# Reading the interface of a minibinder for an archaeal Toprim protein

The starting design is a 94-residue minibinder, modelled with its third helix lying across a Toprim domain-containing protein from Archaea.

Target: MIDAYIEKNLKVPVIVEGAKDSEALRELGFKGKIIVFNSGLSVVAFCEELSYRESRLIILVDFDRTGSILRKRLSSLLSASIQEVDTDLWEYIRGHFPIRTVEELPSIIGLVGKEVQGNHGTRKAPRNKVK

Starting design: SDFDDLDDLDGFGDNLDEIIEYIADNPDGENAEEKRAALRAAKKAGDEKELLDLLAIEAATLRYYAEKSGGMTDDERKYYAYLRKAIRILKKRQ

Structure prediction before any mutation:
């Protein structure tokens, strides 16, 4: 799921709530446009500005109660004027991870990889020990 | 060994379905019902890749919050042990 959205983000901007969420997405490999909501604008004014610039958007705000309200508000306002408002990644993460913010994703995803991999990959000549 | 305390971890042996049901019945915290439903749906569909992903996510989540809180409770350690057992069983089926 997340890998598909790294690909999609090459062409479709992601809206996040804060700068630390943007940094977390970069750490995960998101290389496209990331838009931070935390501005001096009302939600309505923010959505109006986006409607002039964007045709497709991914919403990835916080996963707590406040973030859920913001996601619904952004989706409702933007859907009137934007070709695609994608909330599927938000819903996937909310349903699978007990995190509150996008900032927490890199740590948990790293741990998921470790749980799947186990200890099998470390027993042969690590790059650091070959001299 | 033939005298270990099997009731905690060997109560189901290597019966993946029973281990998944135990895991699904015992999670606490936010999204517990959503996680239960996802686990049971993946088990019903026989989707072992989705099961592995869901179990790994839950195991990682327990470690993530245990690191913040200074450790796991005894109940969380039991959950974690069954999560890892289910992961090992699923990986062997690859």
């Amino acid at each position: 799921m997340i890998d598909a959205y790294i690909e999609k983000n090459l062409k479709v901007p992601v809206i996040v709530e804060g700068a630390k969420d943007s940094e977390a997405l970069r750490e995960l490999g998101f290389k496209g446009k990331i838009i931070v909501f935390n501005s001096g604008l009302s939600v309505v004014a923010f959505c109006e500005e986006l409607s002039y610039r964007e045709s497709r958007l991914i919403i990835l705000v916080d996963f707590d109660r406040t973030g859920s309200i913001l996601r619904k508000r952004l989706s409702s306002l933007l859907s009137a004027s934007i070709q695609e408002v994608d909330t599927d990644l938000w819903e996937y993460i909310r349903g699978h991870f007990p995190i509150r913010t996008v900032e927490e994703l890199p740590s948990i995803i790293g741990l998921v990889g470790k749980e799947v991999q186990g200890n099998h990959g470390t027993r042969k000549a690590p790059r650091n020990k070959v001299k | 060994s033939d005298f270990d305390d099997l009731d905690d971890l060997d109560g189901f042996g290597d019966n993946l379905d029973e281990i998944i049901e135990y895991i699904a019945d015992n999670p606490d915290g936010e999204n517990a019902e959503e996680k239960r439903a996802a686990l049971r749906a993946a088990k019903k569909a026989g989707d072992e890749k989705e099961l592995l992903d869901l179990l790994a996510i839950e195991a990682a989540t327990l470690r993530y919050y245990a690191e913040k809180s200074g450790g796991m409770t005894d109940d969380e350690r039991k959950y974690y042990a069954y999560l890892r057992k289910a992961i090992r069983i699923l990986k062997k089926r690859q």

Below, residues numbered 92 or higher are the target's, and lower numbers are the binder's. On helix 3, Ile57, Ala60 and Tyr64 cover a largely nonpolar patch including the target's Phe97, Ile108, Leu111 and Val112. Flanking polar residues reach its Arg94, His96 and Glu115.

Every structure and outcome here is a computed prediction, not a lab measurement. Each step tests replacements against the working design, the best so far.

## 1. Glu50Gln/Tyr64Lys/Lys91Arg

Would these replacements be expected to raise or lower binding?

Result: Lower it sharply, most likely. No reliable pose emerges. Tyr64 lies against the target's Ile108 and Leu111 and hydrogen-bonds to Glu104. A charged lysine may suit that greasy surface poorly, though the other replacements could contribute.

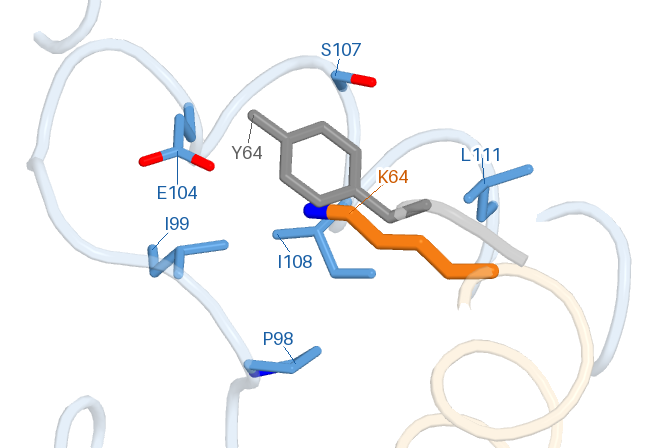
Tyr64Lys near the target's Glu104, Ile108 and Leu111, with the old side chain gray, the new orange and target residues blue. Only one of the repeated predictions is pictured each time, with dashes for its possible hydrogen bonds; the text goes by what most predictions agree on, which may be fewer bonds.

## 2. Lys35Tyr/Ala60Gln

Is this variant predicted to bind less or more avidly than the working design?

Result: Much less avidly. The model cannot place it with confidence. Lys35 only grazes the target, but Ala60 nestles against Leu111 and Val112, where a longer, polar glutamine plausibly does not fit.

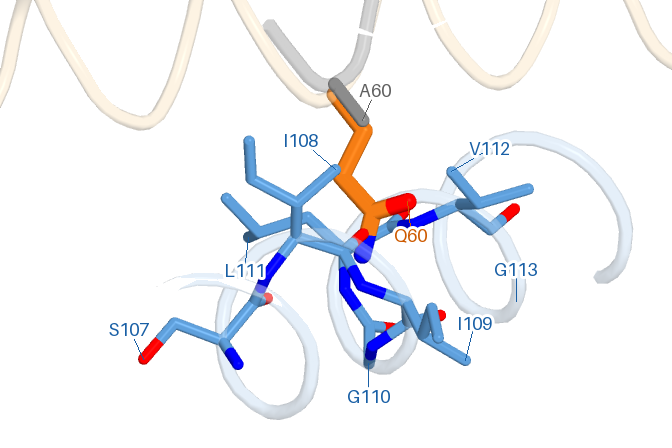
Ala60Gln overlaid on the earlier pose, beside the target's Leu111 and Val112.

## 3. Thr61Ile/Lys91Arg

What happens to predicted binding with this pair?

Result: It probably stays level. Although the pose shifts, isoleucine rests on the target's Pro98 as threonine does, and arginine keeps lysine's hydrogen bond to the Val116 backbone. Lys91Arg thus seems an unlikely culprit in step 1.

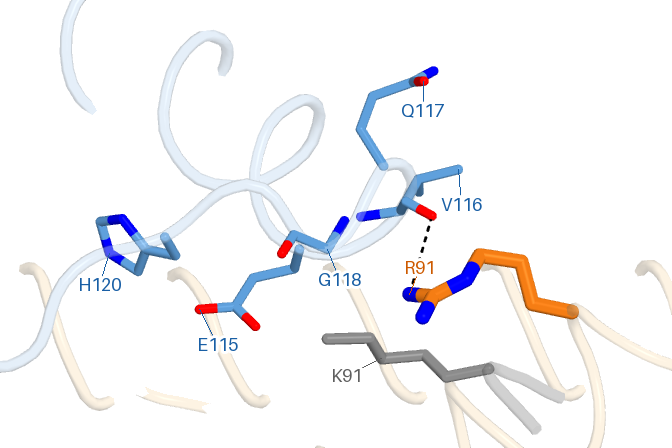
Lys91Arg beside the target's Val116 and Gln117.

## 4. Leu52Phe/Arg63Lys/Arg84Gln

Should we expect these replacements to raise or lower binding?

Result: Lower it greatly, most likely. Arg63 forms a salt bridge with the target's Glu115, which Arg84 brushes, while Leu52 grazes Val116. With no dependable pose for the variant, altered charge pairing and added bulk both remain possible causes.

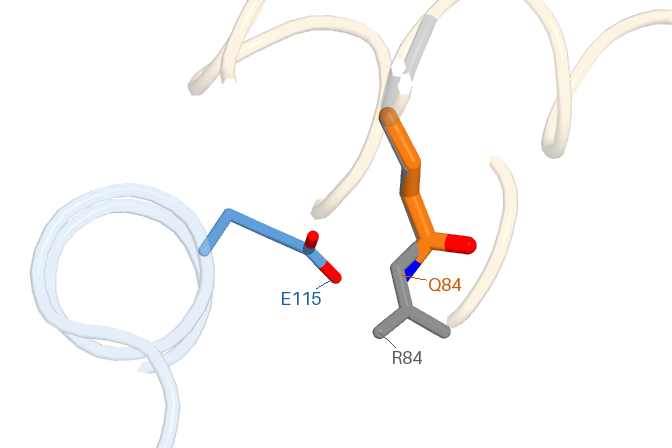
Arg84Gln overlaid on the earlier pose, near the target's Glu115.

## 5. Asn31Trp/Lys35Ser

Does the model have this variant binding less or more avidly?

Result: About equally avidly. Tryptophan gives up Asn31's hydrogen bond to the target's Arg94 and merely skims Gly95, while Ser35 makes no lasting contact. This edge appears forgiving.

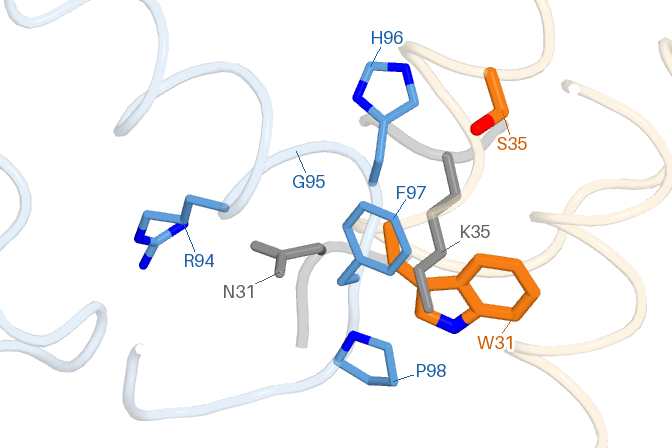
Asn31Trp/Lys35Ser by the target's Arg94, Gly95 and Pro98.

## 6. Ile57Arg/Ala60Glu

How does predicted binding respond to these two replacements?

Result: It probably deteriorates badly. No trustworthy pose is found. Ile57 sits against the target's His96, Phe97 and Val112, with Ala60 alongside. Burying charges there would strip them of water, a likely penalty.

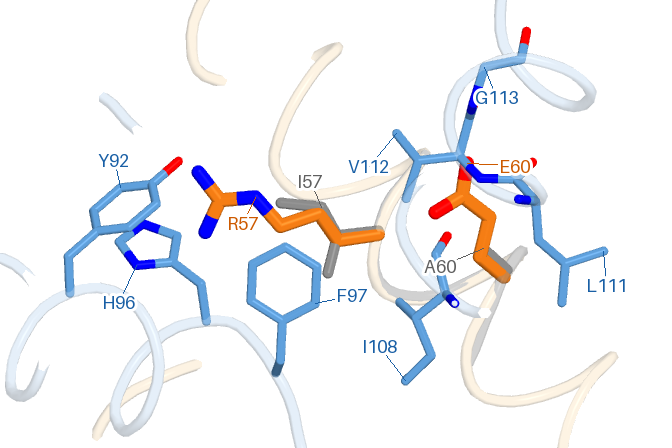
Ile57Arg/Ala60Glu overlaid on the earlier pose, against the target's His96, Phe97, Leu111 and Val112.

## 7. Arg63Ile/Arg84His

Would this pair be expected to raise or lower binding?

Result: Neither, most likely. In a shifted pose, Ile63 trades the Glu115 salt bridge for packing against the target's Leu111, and His84 hydrogen-bonds to Glu115 and His120. The new contacts may offset the lost one.

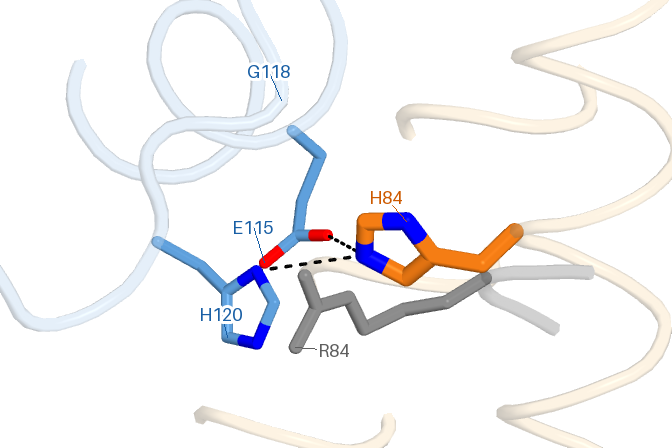
Arg84His with the target's Glu115 and His120.

## 8. Asp7Glu/Ala38Ser/Lys68Arg

Is this variant predicted to bind less or more avidly?

Result: Far more avidly, and it becomes the working design. Ala38 has no steady contact, whereas serine's small hydroxyl hydrogen-bonds to the target's His96. Glu34 and Lys35 also settle against that histidine. Glu7 stays clear of the target and Arg68 only brushes Glu104, so Ser38 is the likeliest contributor, though it is not tested alone.

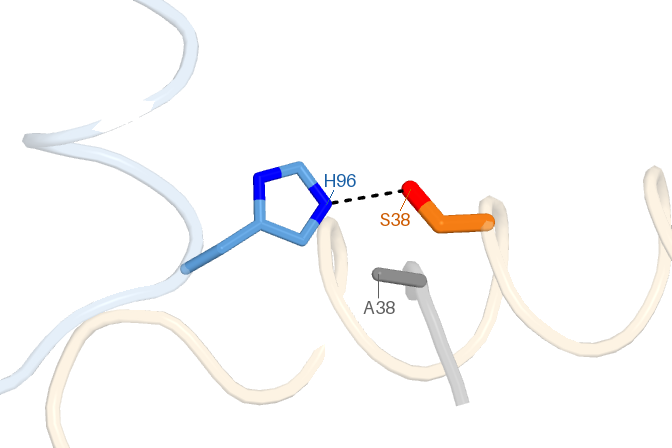
Ala38Ser beside the target's His96.

## 9. Tyr64Thr/Tyr65Asp

What happens to modelled binding when both tyrosines are replaced?

Result: It probably falls steeply. No convincing pose remains. In the working design both rings lean on the target's Pro98, and Tyr64 also reaches Ile99 and Ile108. Short polar side chains presumably cover this surface poorly.

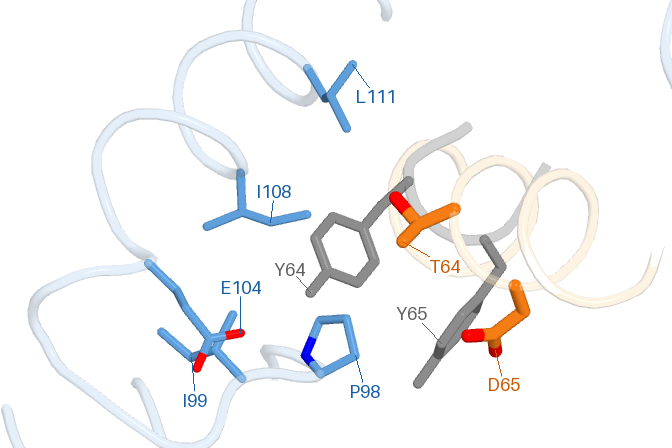
Tyr64Thr/Tyr65Asp near the target's Pro98, Ile99 and Ile108.

## 10. Leu54Met/Ile87Leu

Should these replacements raise or lower predicted binding?

Result: Lower it considerably, most likely. Met54 loses leucine's light touch on the target's Tyr92 and His96, while Leu87 still grazes Glu115. The pose shifts, and Asn31 and Glu34 lose their packing on Gly95. Shape may matter even when the chemistry stays hydrophobic.

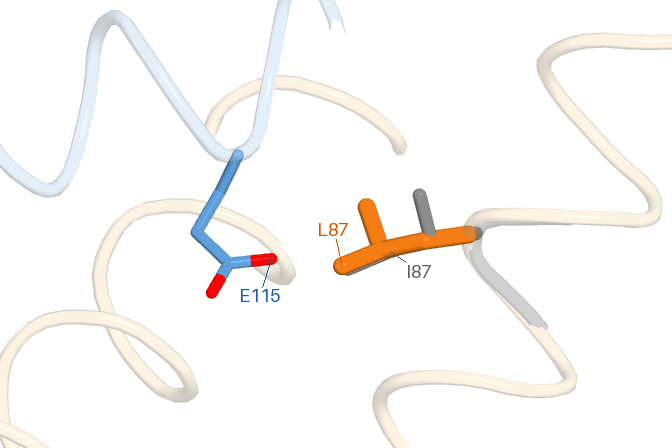
Ile87Leu near the target's Glu115, with the old binder overlaid on the new pose.

## 11. Asp2Ser/Phe3His/Tyr64Ser

Is this variant expected to bind less or more avidly?

Result: Much less avidly. Positions 2 and 3 have no steady target contact before or after. Ser64 loses all of tyrosine's contacts, and Tyr65 comes off the target's Pro98, suggesting that lost packing is to blame.

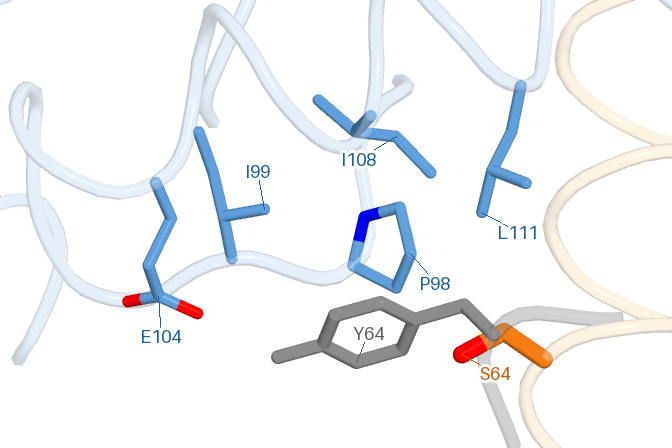
Tyr64Ser near the target's Pro98, Ile99, Glu104 and Ile108.

## 12. Leu6Ile/Leu62Val

What does this pair do to predicted binding?

Result: Binding probably improves, and both replacements are kept. Neither position steadily touches the target. Elsewhere, Arg68 gains a salt bridge to Glu104 and Arg84 loses a hydrogen bond to the Glu115 backbone. The contacts offer no clear explanation.

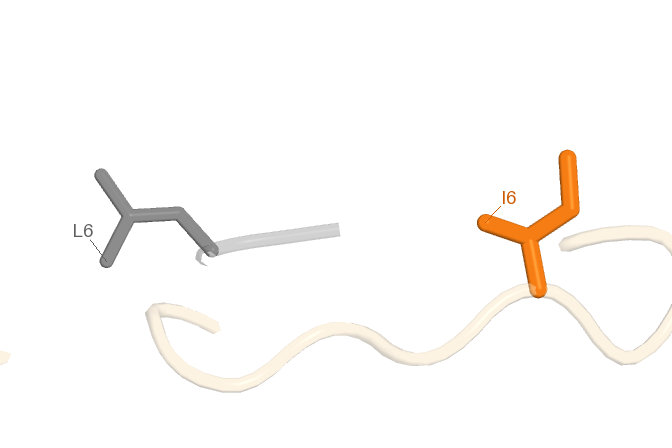
Leu6Ile, with the old binder overlaid on the new pose and no target residue close enough to draw.

## 13. Glu7Asp/Ala56Pro/Glu58Leu

Would these replacements be expected to raise or lower binding?

Result: Lower it sharply, most likely. Pro56 gains packing against the target's Val116, and Leu58 against Pro98, but the pose shifts and Glu30 loses its salt bridge to Arg94. Proline lacks the backbone NH that helices rely on, so it may distort helix 3.

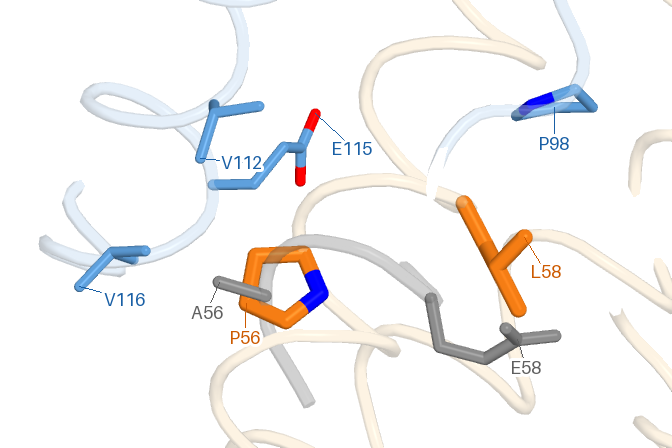
Ala56Pro/Glu58Leu by the target's Pro98 and Val116.

## 14. Glu34Thr/Tyr64Leu

Does the model have this variant binding less or more avidly?

Result: More avidly, so it becomes the working design. Thr34 keeps contact with the target's Gly95 but leaves His96, and Leu64 retains only Pro98 of tyrosine's partners. Meanwhile Glu50 and Leu54 engage Tyr92, which may compensate. Either replacement could be responsible, but position 64 apparently can do without a ring or a hydrogen bond to Glu104.

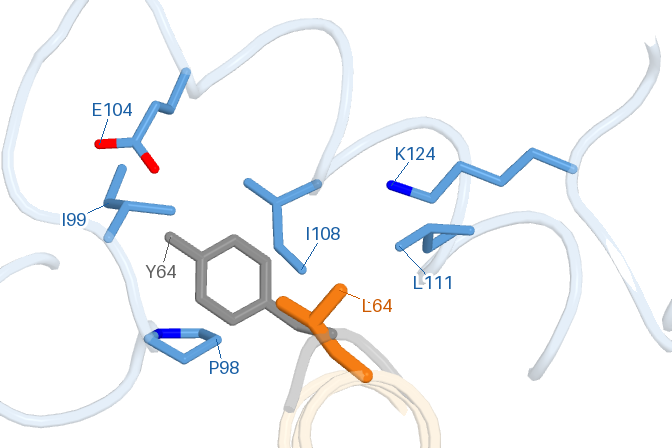
Tyr64Leu near the target's Pro98, Ile99 and Glu104.

## 15. Leu54Ala/Ala60Asp/Leu64Gln

What happens to predicted binding with these three replacements?

Result: It probably deteriorates severely. The model finds no settled pose. Alanine offers less surface to the target's Tyr92 and His96, aspartate brings charge to Leu111 and Val112, and glutamine puts a polar group by Pro98. Any could be costly.

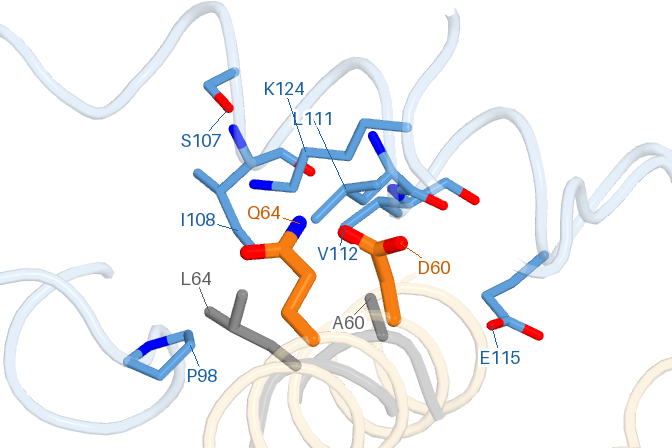
Ala60Asp/Leu64Gln overlaid on the earlier pose, near the target's Pro98, Leu111 and Val112.

## 16. Lys35Glu/Ile57Leu/Arg84Phe

Should we expect these replacements to raise or lower binding?

Result: Lower it greatly, most likely. No reliable pose appears. Arg84 by now forms a salt bridge with the target's Glu115 and a hydrogen bond to His120, neither of which phenylalanine can make. The other two replacements alter side chains resting on His96 and may share the blame.

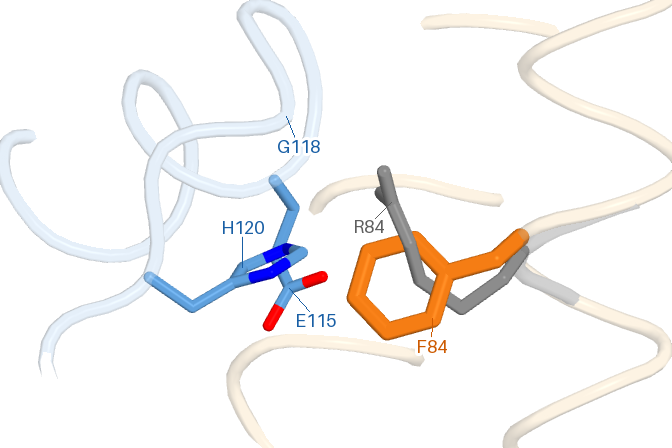
Arg84Phe overlaid on the earlier pose, by the target's Glu115 and His120.

## 17. Ala56Ile/Ile57Leu

Is this variant predicted to bind less or more avidly?

Result: Far less avidly. Its placement is uncertain. Ala56 lightly touches the target's Val112, Glu115 and Val116, where isoleucine may crowd. Leucine branches differently from Ile57 and may fit Phe97 less well.

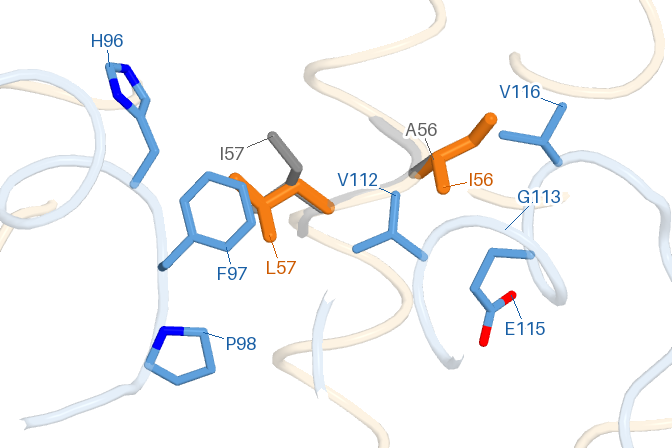
Ala56Ile/Ile57Leu overlaid on the earlier pose, against the target's His96, Phe97, Val112 and Val116.

## What the predictions favor

The best design comes from step 14 and carries Leu6Ile/Asp7Glu/Glu34Thr/Ala38Ser/Leu62Val/Tyr64Leu/Lys68Arg. It has a confidently modelled interface and is predicted to bind far better than the start.

Final design: SDFDDIEDLDGFGDNLDEIIEYIADNPDGENAETKRASLRAAKKAGDEKELLDLLAIEAATVRLYAERSGGMTDDERKYYAYLRKAIRILKKRQ

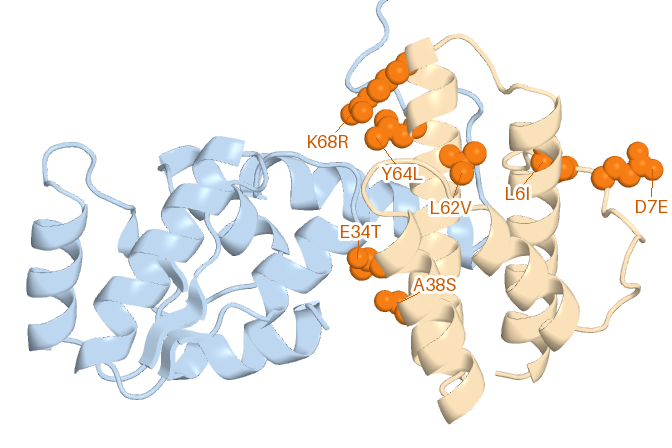
The final complex, with the target pale blue, the binder pale orange and side chains that differ from the start as orange spheres.

Because replacements come in groups, single-position preferences are inferences. The predictions favor a closely fitted, nonpolar helix 3: Leu54 on the target's Tyr92 and His96, Ile57 on Phe97 and Val112, little Ala60 against Leu111, and sizeable hydrophobic side chains at 64 and 65 over Pro98.

Around that core they favor polar partners: a small hydroxyl at 38 for the target's His96, and hydrogen-bond donors or positive charges such as Arg63, Tyr80 and Arg84 for Glu115. Positions 31, 61, 63 and 91 tolerate some change.

They disfavor charged or strongly polar replacements at 57, 60 and 64, and proline or added bulk at 56. Even conservative swaps at 54 and 57 appear only in variants predicted to bind much worse.